The target was a CBS domain-containing protein from Methylobacterium. Its binding site lay on helices and combined a hydrophobic patch with several arginines and a glutamate.

Target sequence: MENSDASGRGAALHYIRADRTVRDAVRLLSRPGSDALVVIDGRPDSDGAIVGLLTERDIFRALTAGGLEVLDALVWTLARADFAAVDVGLAPQERLAAFCRHRTEHLAVMDGFALRSVESIWDCLAAPSARTAAPGP

The starting design was a minibinder of 90 residues: MNKIFKKLFEFLYEYAGPNSEYHPIVMRLFKRGIEAEEEGYVLSKEEAYELVEEIGEDMKAYGVIESLEEFLEKLFKLVDETYEEIKREQ

This is the structural model for those sequences.
Amino acid sequence: MENSDASGRGAALHYIRADRTVRDAVRLLSRPGSDALVVIDGRPDSDGAIVGLLTERDIFRALTAGGLEVLDALVWTLARADFAAVDVGLAPQERLAAFCRHRTEHLAVMDGFALRSVESIWDCLAAPSARTAAPGP
Amino acid sequence: MNKIFKKLFEFLYEYAGPNSEYHPIVMRLFKRGIEAEEEGYVLSKEEAYELVEEIGEDMKAYGVIESLEEFLEKLFKLVDETYEEIKREQ
């Protein structure tokens, strides 16, 4: 039985419409799950096409450059359409190399043309500090 | 946004820079500031000290600062100055 309970390791896809504000994006990023949002076209005549990714670092950079006025900007103005992608079959150790090769903190994991997940390098790199070492063997 | 959150963000950004790997710590501060603004919540001085301690411990755990005491001394001073400004502005 494969059960991914409790961990949150499986990255749920979090979507935001391109015409929502950066403030809305920050609110969504405060919820557990991910530090990246999939930006979609919210027009009535679209199929929710992916406009790009919007990451916490993207917002951080915009805030430091443009100040608090950035909160009122529309998400599509910050969304990155040139996000890096890898195939779902890529071995886990190859994913770290892909982050380095693409010089990116996030990878879109694709199964054919379907977006399956967005992976964060920070989840891969986070390791608990062994400040109080258990008595070892 | 509460003036304290703006002051802390500006301090930490200059310390960290826009490409810092510890930007999640700074963004967590910013998210709390937005949340407080939307709720109409004014952070007390005592709560600001607690927030600063939390940030400093995270920054130390990330290996960014050598002395937690020296870092917190700077931030406590910023908190004190900010809340004095708030009192004068009424």
């Amino acid at each position: 039985m494969e059960n991914s309970d409790a961990s949150g390791r499986g990255a749920a896809l979090h979507y935001i419409r391109a015409d929502r504000t950066v403030r809305d994006a920050v609110r969504l990023l405060s919820r557990p799950g991910s530090d990246a949002l999939v930006v979609i076209d919210g027009r009535p005549d679209s199929d929710g096409a992916i406009v790009g990714l919007l990451t916490e670092r993207d917002i951080f950079r915009a805030l430091t450059a443009g100040g608090l006025e950035v909160l009122d900007a529309l998400v599509w103005t910050l969304a990155r359409a040139d996000f890096a992608a890898v195939d779902v079959g890529l071995a886990p150790q190859e994913r770290l190399a892909a982050f380095c090769r693409h010089r990116t903190e996030h990878l879109a994991v694709m199964d054919g043309f379907a977006l399956r997940s967005v992976e964060s390098i920070w989840d891969c790199l986070a390791a608990p500090s062994a400040r109080t070492a258990a008595p070892g063997p | 946004m509460n003036k304290i959150f703006k002051k802390l963000f500006e301090f930490l950004y200059e310390y960290a820079g826009p490409n810092s790997e510890y930007h999640p710590i700074v963004m967590r501060l910013f998210k709390r500031g937005i949340e407080a603004e939307e709720e109409g919540y004014v952070l007390s001085k005592e709560e600001a000290y607690e927030l600063v301690e939390e940030i400093g411990e995270d920054m130390k755990a990330y290996g960014v600062i050598e002395s937690l005491e020296e870092f917190l001394e700077k931030l406590f001073k910023l908190v004190d100055e900010t809340y004095e400004e708030i009192k004068r502005e009424q």

None of these binders was made or tested, and all structures and binding effects are predictions.

In the starting model, the binder's second helix supplied most of the interface. Its Val26, Met27, Phe30 and Ile34 covered a surface that included target Val26, Phe60, Leu63, Leu68 and Leu71, while its Lys31, Glu37 and Glu38 paired with target Glu56, Arg23 and Arg27, respectively. The first helix and the following loop added further contacts. Each variant was built on the running best, initially this design, and compared with it.

Met1Phe was predicted to diminish binding. Met1, in the loop at the binder's N terminus, had only grazed target Leu68. A phenylalanine offers more hydrophobic surface, but the variant could not be placed reliably on the target, and so marginal a contact did not explain the loss.

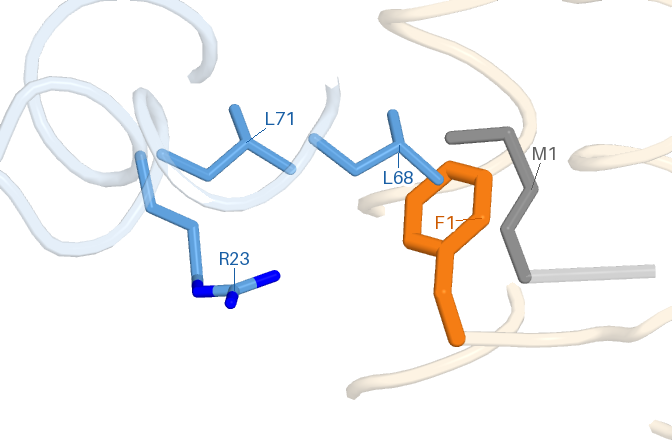
Met1Phe is shown near target Arg23, Leu68 and Leu71, with the old side chain gray, the new one orange and target residues blue. The close-ups each come from a single predicted structure, whose polar contacts are dashed; the discussion ignores those that don't recur across predictions.

Ser20Glu and Glu38Ala together gave a better predicted binder, which became the running best. In the binder's loop, Glu20 kept the serine's backbone hydrogen bond to target Arg57, lay against Arg57 and Phe60, and formed salt bridges with Arg57 and Arg61. On the second helix, Ala38 rested against target Arg27, whose salt bridge passed to binder Glu35. Elsewhere, binder Lys31 and Ile34 gained contacts, while Tyr13 and Asn19 lost some. An acid beside two arginines plausibly helped, although neither mutation was tested alone.

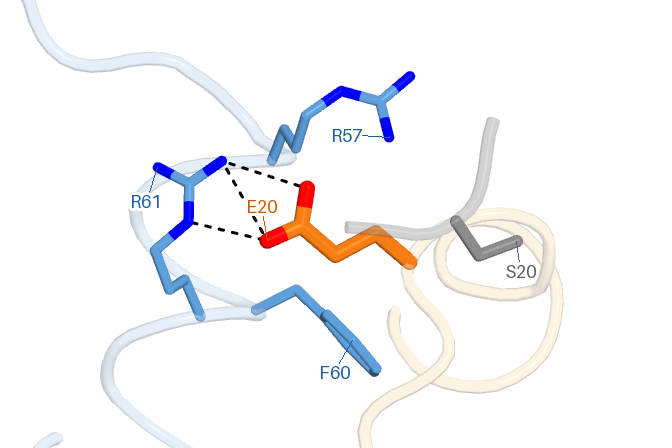
Ser20Glu is shown with target Arg57, Phe60 and Arg61.

With Met27Leu, predicted affinity fell sharply. Met27, on the binder's second helix, had nestled against target Glu56, Ile59 and Phe60, whereas the variant had no dependable binding orientation. Leucine is similarly hydrophobic but shorter and branched, which suggested that shape mattered here.

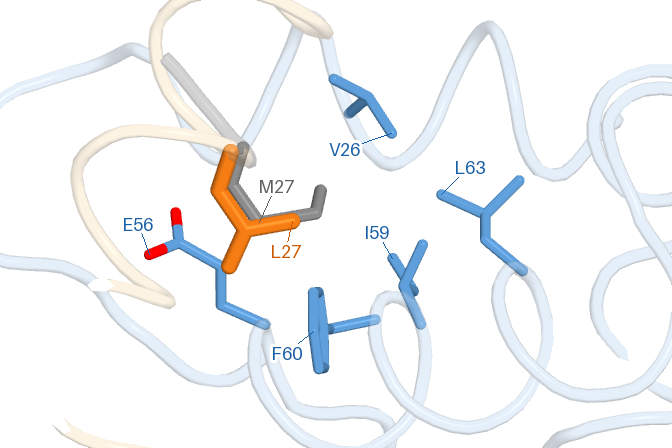
Met27Leu is overlaid on the earlier pose beside target Val26, Glu56, Ile59, Phe60 and Leu63.

Ile34Val was predicted to improve binding and was carried forward. On the second helix, the isoleucine had touched target Arg23, Val26, Arg27 and Leu71, and in this model the valine retained all but Arg23. The smaller branched side chain may have fitted more easily, though no new contact accounted for the gain.

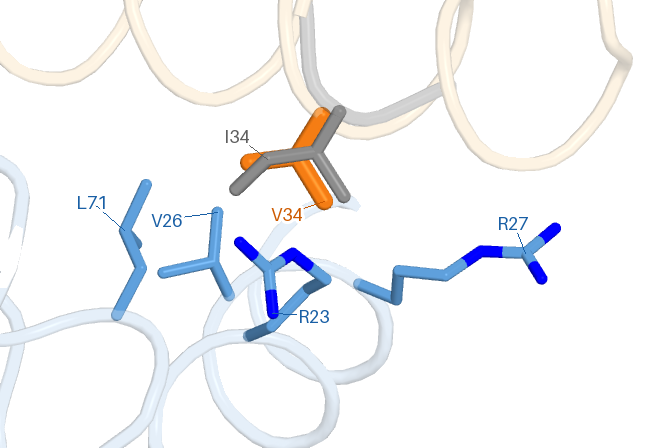
Ile34Val is shown among target Arg23, Val26, Arg27 and Leu71.

Combining Tyr13Phe with Phe30His produced a far poorer predicted binder. Tyr13 on the first helix had contacted target Thr64, and Phe30 on the second had contacted target Leu63 and Leu68. No reliable complex emerged afterward. A polar imidazole may have suited those leucines poorly, but its effect could not be separated from removal of the tyrosine hydroxyl.

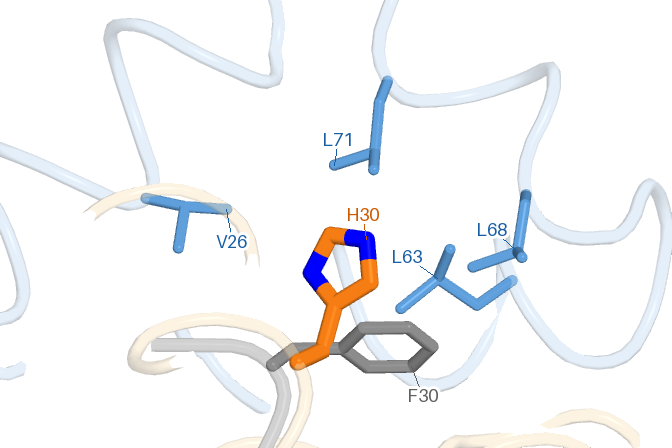
Phe30His is overlaid on the earlier pose with target Val26, Leu63, Leu68 and Leu71.

The modelled interaction became weaker with Glu35His. Glu35, on the binder's second helix, had formed a salt bridge with target Arg27, while the largely neutral histidine made no persistent target contact. With binder position 38 already an alanine, the mutation probably left that arginine without an acidic partner.

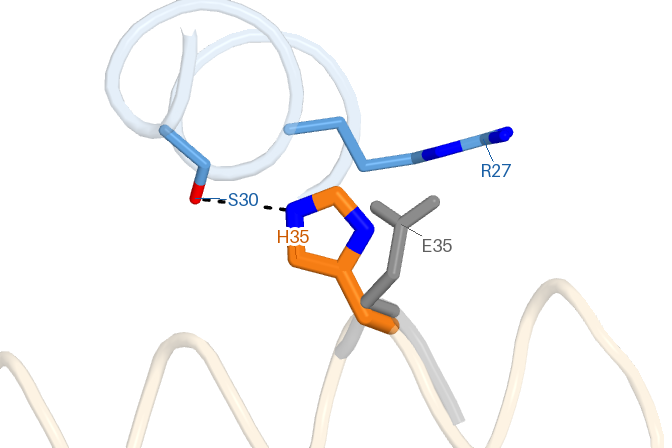
Glu35His is shown beside target Arg27 and Ser30.

Met27Tyr was predicted to impair binding severely. In the running best, the methionine lay against target Ile59 and Phe60, but the variant's placement was uncertain. A rigid, bulky ring presumably could not follow a surface that had accommodated a slender, flexible chain.

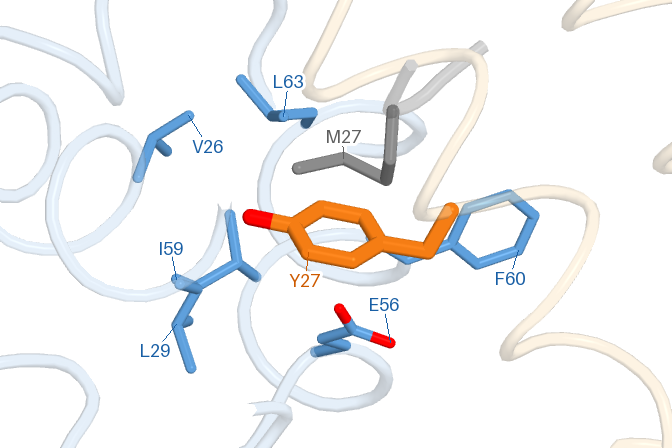
Met27Tyr is shown with target Val26, Leu29, Glu56, Ile59, Phe60 and Leu63.

Phe30Trp caused a large fall in predicted affinity. The phenylalanine's contacts with target Leu63 and Leu68 gave way to a poorly defined complex. The larger indole may have crowded the leucines and kept the second helix from settling against the target.

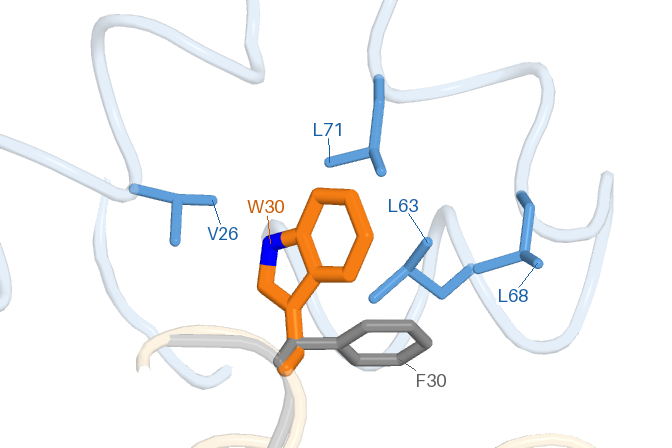
Phe30Trp is superposed on the earlier pose near target Val26, Leu63, Leu68 and Leu71.

The variant carrying Glu20Ser and Met27Val was a much poorer predicted binder. It could not be positioned with confidence. Restoring serine to the loop removed the charge that had paired with target Arg57 and Arg61, while valine shortened the side chain that had reached target Ile59 and Phe60. Either change could have contributed.

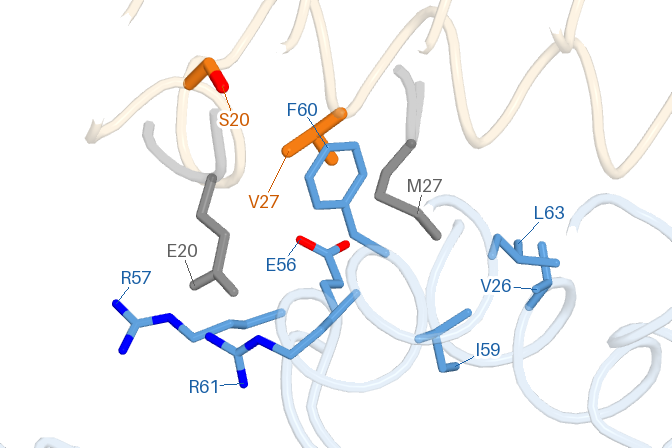
Glu20Ser and Met27Val are shown with target residues including Arg57, Ile59, Phe60 and Arg61.

Glu37Tyr greatly weakened the modelled interaction. Glu37, near the end of the binder's second helix, had lain against target Arg23 and formed a salt bridge with it. The variant yielded no trustworthy arrangement. Tyrosine can stack against arginine, but here that apparently did not substitute for a negative charge.

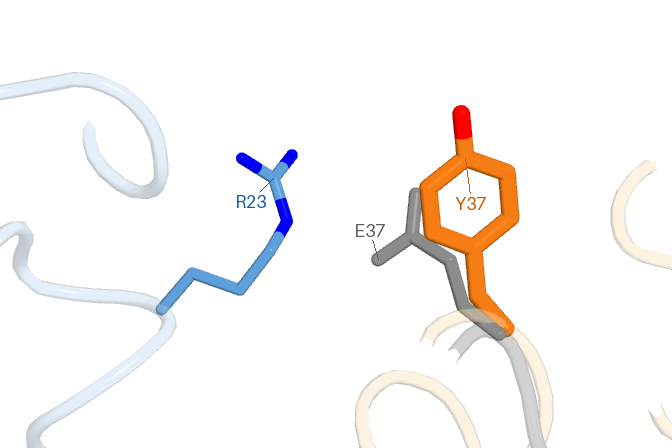
Glu37Tyr is overlaid on the earlier pose next to target Arg23.

Predicted affinity dropped steeply with Phe30Tyr. The mutation added only a hydroxyl to the ring that had contacted target Leu63 and Leu68, yet it left the binding mode unresolved. That group lengthens the side chain and is costly to bury without a hydrogen-bond partner, and either property could have been unfavorable among leucines.

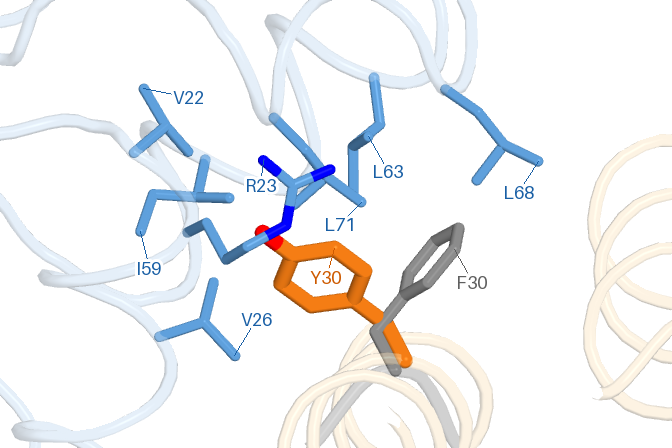
Phe30Tyr is superposed on the earlier pose among target residues including Val26, Ile59, Leu63, Leu68 and Leu71.

Met27Val alone was predicted to diminish binding greatly. The methionine's contacts with target Ile59 and Phe60 were replaced by no well-defined interface, even with binder Glu20 present. This mutation was therefore sufficient for a loss like that seen when it accompanied Glu20Ser, perhaps because valine lacked the necessary reach.

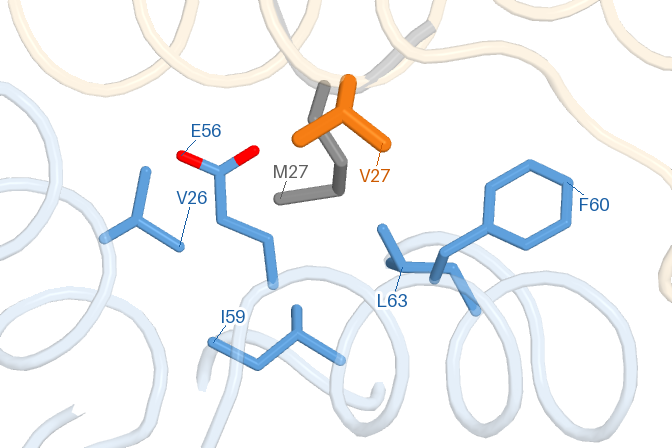
Met27Val is overlaid on the earlier pose with target Val26, Glu56, Ile59, Phe60 and Leu63.

When His23Ile was paired with Ala38Glu, the modelled interaction became far weaker. At opposite ends of the second helix, His23 had touched target Glu56, Arg57 and Phe60, and Ala38 had touched target Arg27. The variant's contacts could not be assigned reliably. Because the starting design had accommodated Glu38, the isoleucine was the likelier cause, but its effect was not isolated.

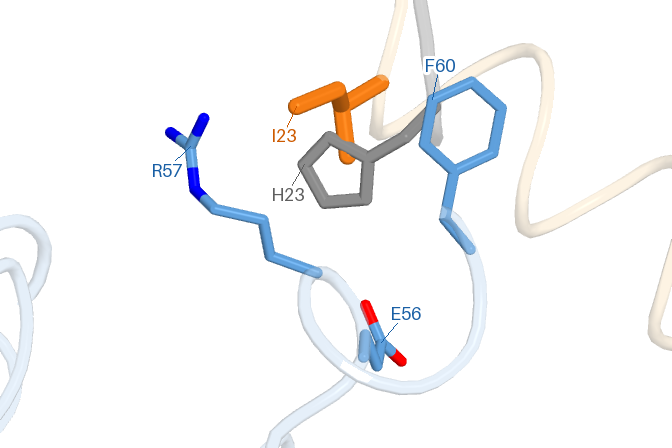
His23Ile is shown beside target Glu56, Arg57 and Phe60.

Val34Lys made the design a far poorer predicted binder. The valine had sat against target Val26, Arg27 and Leu71, and no convincing complex was obtained with lysine. A long, positively charged side chain probably conflicted with both the hydrophobic surface and the nearby target Arg23 and Arg27.

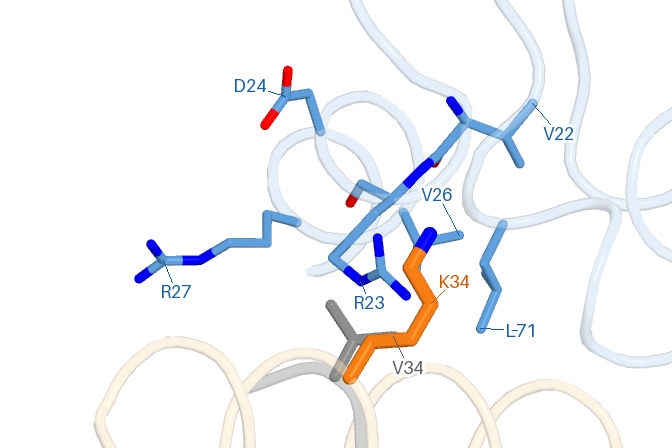
Val34Lys is superposed on the earlier pose near target Val22, Arg23, Asp24, Val26, Arg27 and Leu71.

Phe30Ile was predicted to boost binding greatly, and this variant became the running best. The isoleucine kept the contact with target Leu63 and exchanged target Leu68 for target Val26. Together with the tryptophan and tyrosine results, this suggested that the patch was hydrophobic but confined, and better matched by a compact aliphatic side chain than by a ring.

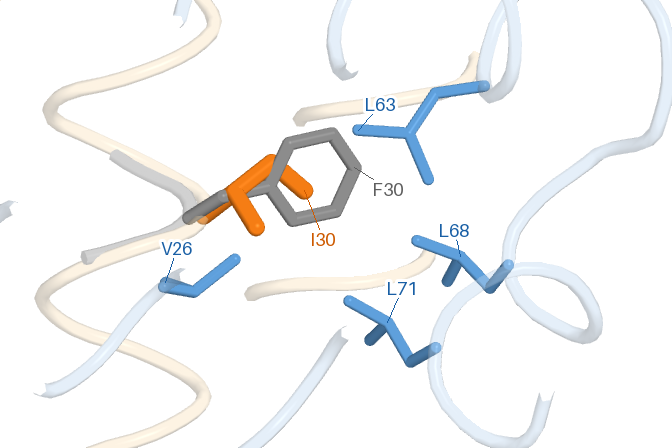
Phe30Ile is shown among target Val26, Leu63, Leu68 and Leu71.

On this background, Met27Arg lowered predicted affinity sharply. The methionine had contacted target Glu56, Ile59 and Phe60, while the variant had no dependable placement. Arginine is long and flexible and might have paired with target Glu56, but putting its charge against the hydrophobic residues probably cost more than such a pairing could return.

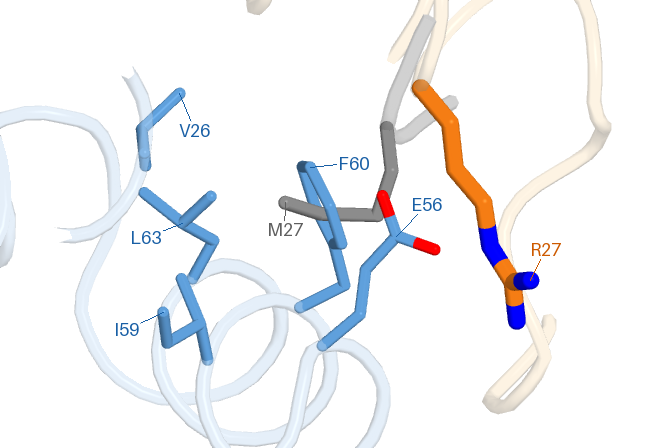
Met27Arg is shown with target Val26, Glu56, Ile59, Phe60 and Leu63.

His23Asn and Glu37Trp together were predicted to impair binding severely. Binder Asn23 retained target Phe60 but lost Glu56 and Arg57, and binder Trp37 lay against target Arg23 without the former salt bridge. Binder Tyr22 now hydrogen-bonded to target Glu56 and touched Arg57, while binder Glu20 lost its hydrogen bond, packing and salt bridge with that arginine. The lost charge pairs offered a plausible explanation, although the share of each mutation remained unknown.

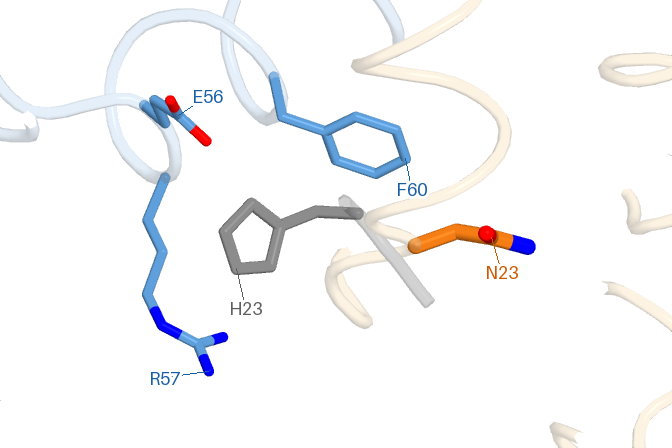
His23Asn is shown next to target Glu56, Arg57 and Phe60.

His23Thr left predicted affinity essentially unchanged, and the running best kept its histidine. Threonine maintained contact with target Phe60 while giving up Glu56 and Arg57. The histidine's contacts with those charged residues thus appeared dispensable, so their loss alone was unlikely to explain the preceding variant.

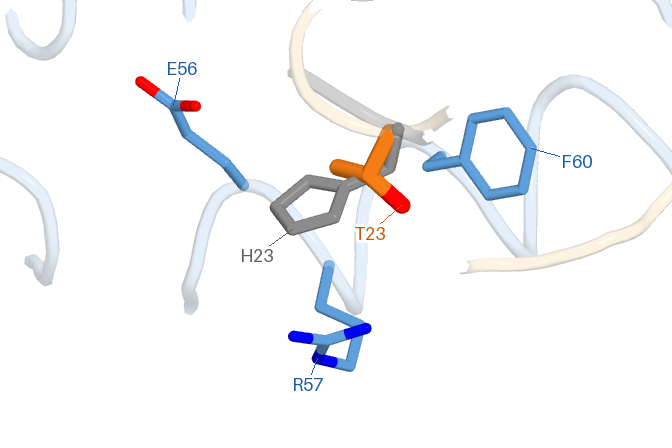
His23Thr is shown with target Glu56, Arg57 and Phe60.

Phe9Met combined with Lys31Gly gave a poorer predicted binder. On the first helix, Met9 kept target Leu68 but lost Leu63. Binder Lys31 had stretched across target Val26, Leu29, Ser30 and Glu56, with a hydrogen bond to the Leu29 backbone and a salt bridge to Glu56, whereas glycine only brushed target Val26 and Ser30. Binder Ile30 and Ala38 also lost contacts, while Tyr13 and Met27 gained some. The missing lysine interactions and glycine's low helix propensity may both have mattered, but an effect of Phe9Met could not be excluded.

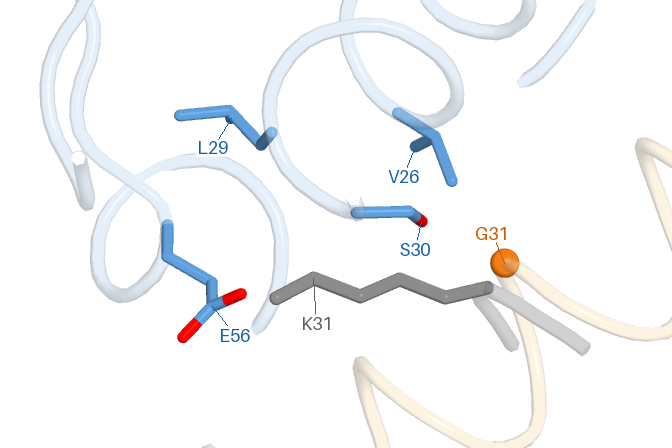
Lys31Gly is shown beside target Val26, Leu29, Ser30 and Glu56.

The best design overall carried Ser20Glu, Phe30Ile, Ile34Val and Glu38Ala. It was a far better predicted binder than the starting design, and its interface was modelled with confidence.

Final sequence: MNKIFKKLFEFLYEYAGPNEEYHPIVMRLIKRGVEAEAEGYVLSKEEAYELVEEIGEDMKAYGVIESLEEFLEKLFKLVDETYEEIKREQ

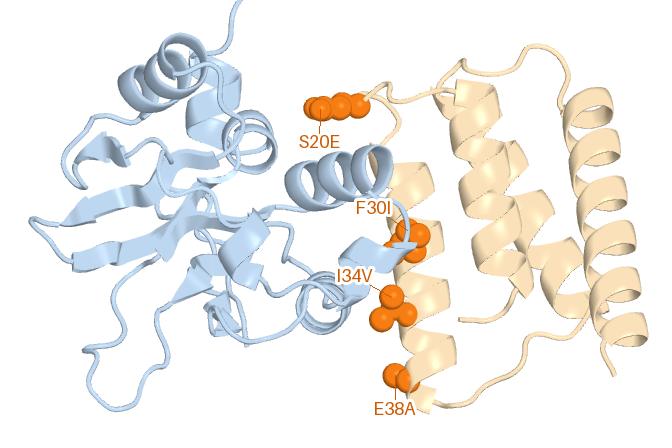
The final complex is shown with the target pale blue, the binder pale orange and the side chains that differ from the start as orange spheres.

Taken together, the predictions favored a helix presenting closely fitted, nonaromatic hydrophobic side chains to the center of the site. Binder position 27 favored methionine against target Ile59 and Phe60, with leucine, valine, tyrosine and arginine all far poorer. Position 30 favored isoleucine against target Val26 and Leu63, and position 34 favored valine against target Val26 and Leu71. Position 23 accepted either histidine or threonine beside target Phe60.

Around this core, the predictions favored complementary charges: binder Glu20 for target Arg57 and Arg61, binder Glu35 for target Arg27, binder Glu37 for target Arg23, and binder Lys31 for target Glu56. Single mutations supported the roles of Glu35 and Glu37, whereas the evidence for Glu20 and Lys31, like that for binder Phe9 and Ala38, came only from paired changes. The changes to avoid in the binder, according to these models, were replacing Met27, putting a larger or more polar ring at position 30, placing a positive charge at position 34, and exchanging the arginine-facing glutamates at 35 and 37 for neutral rings.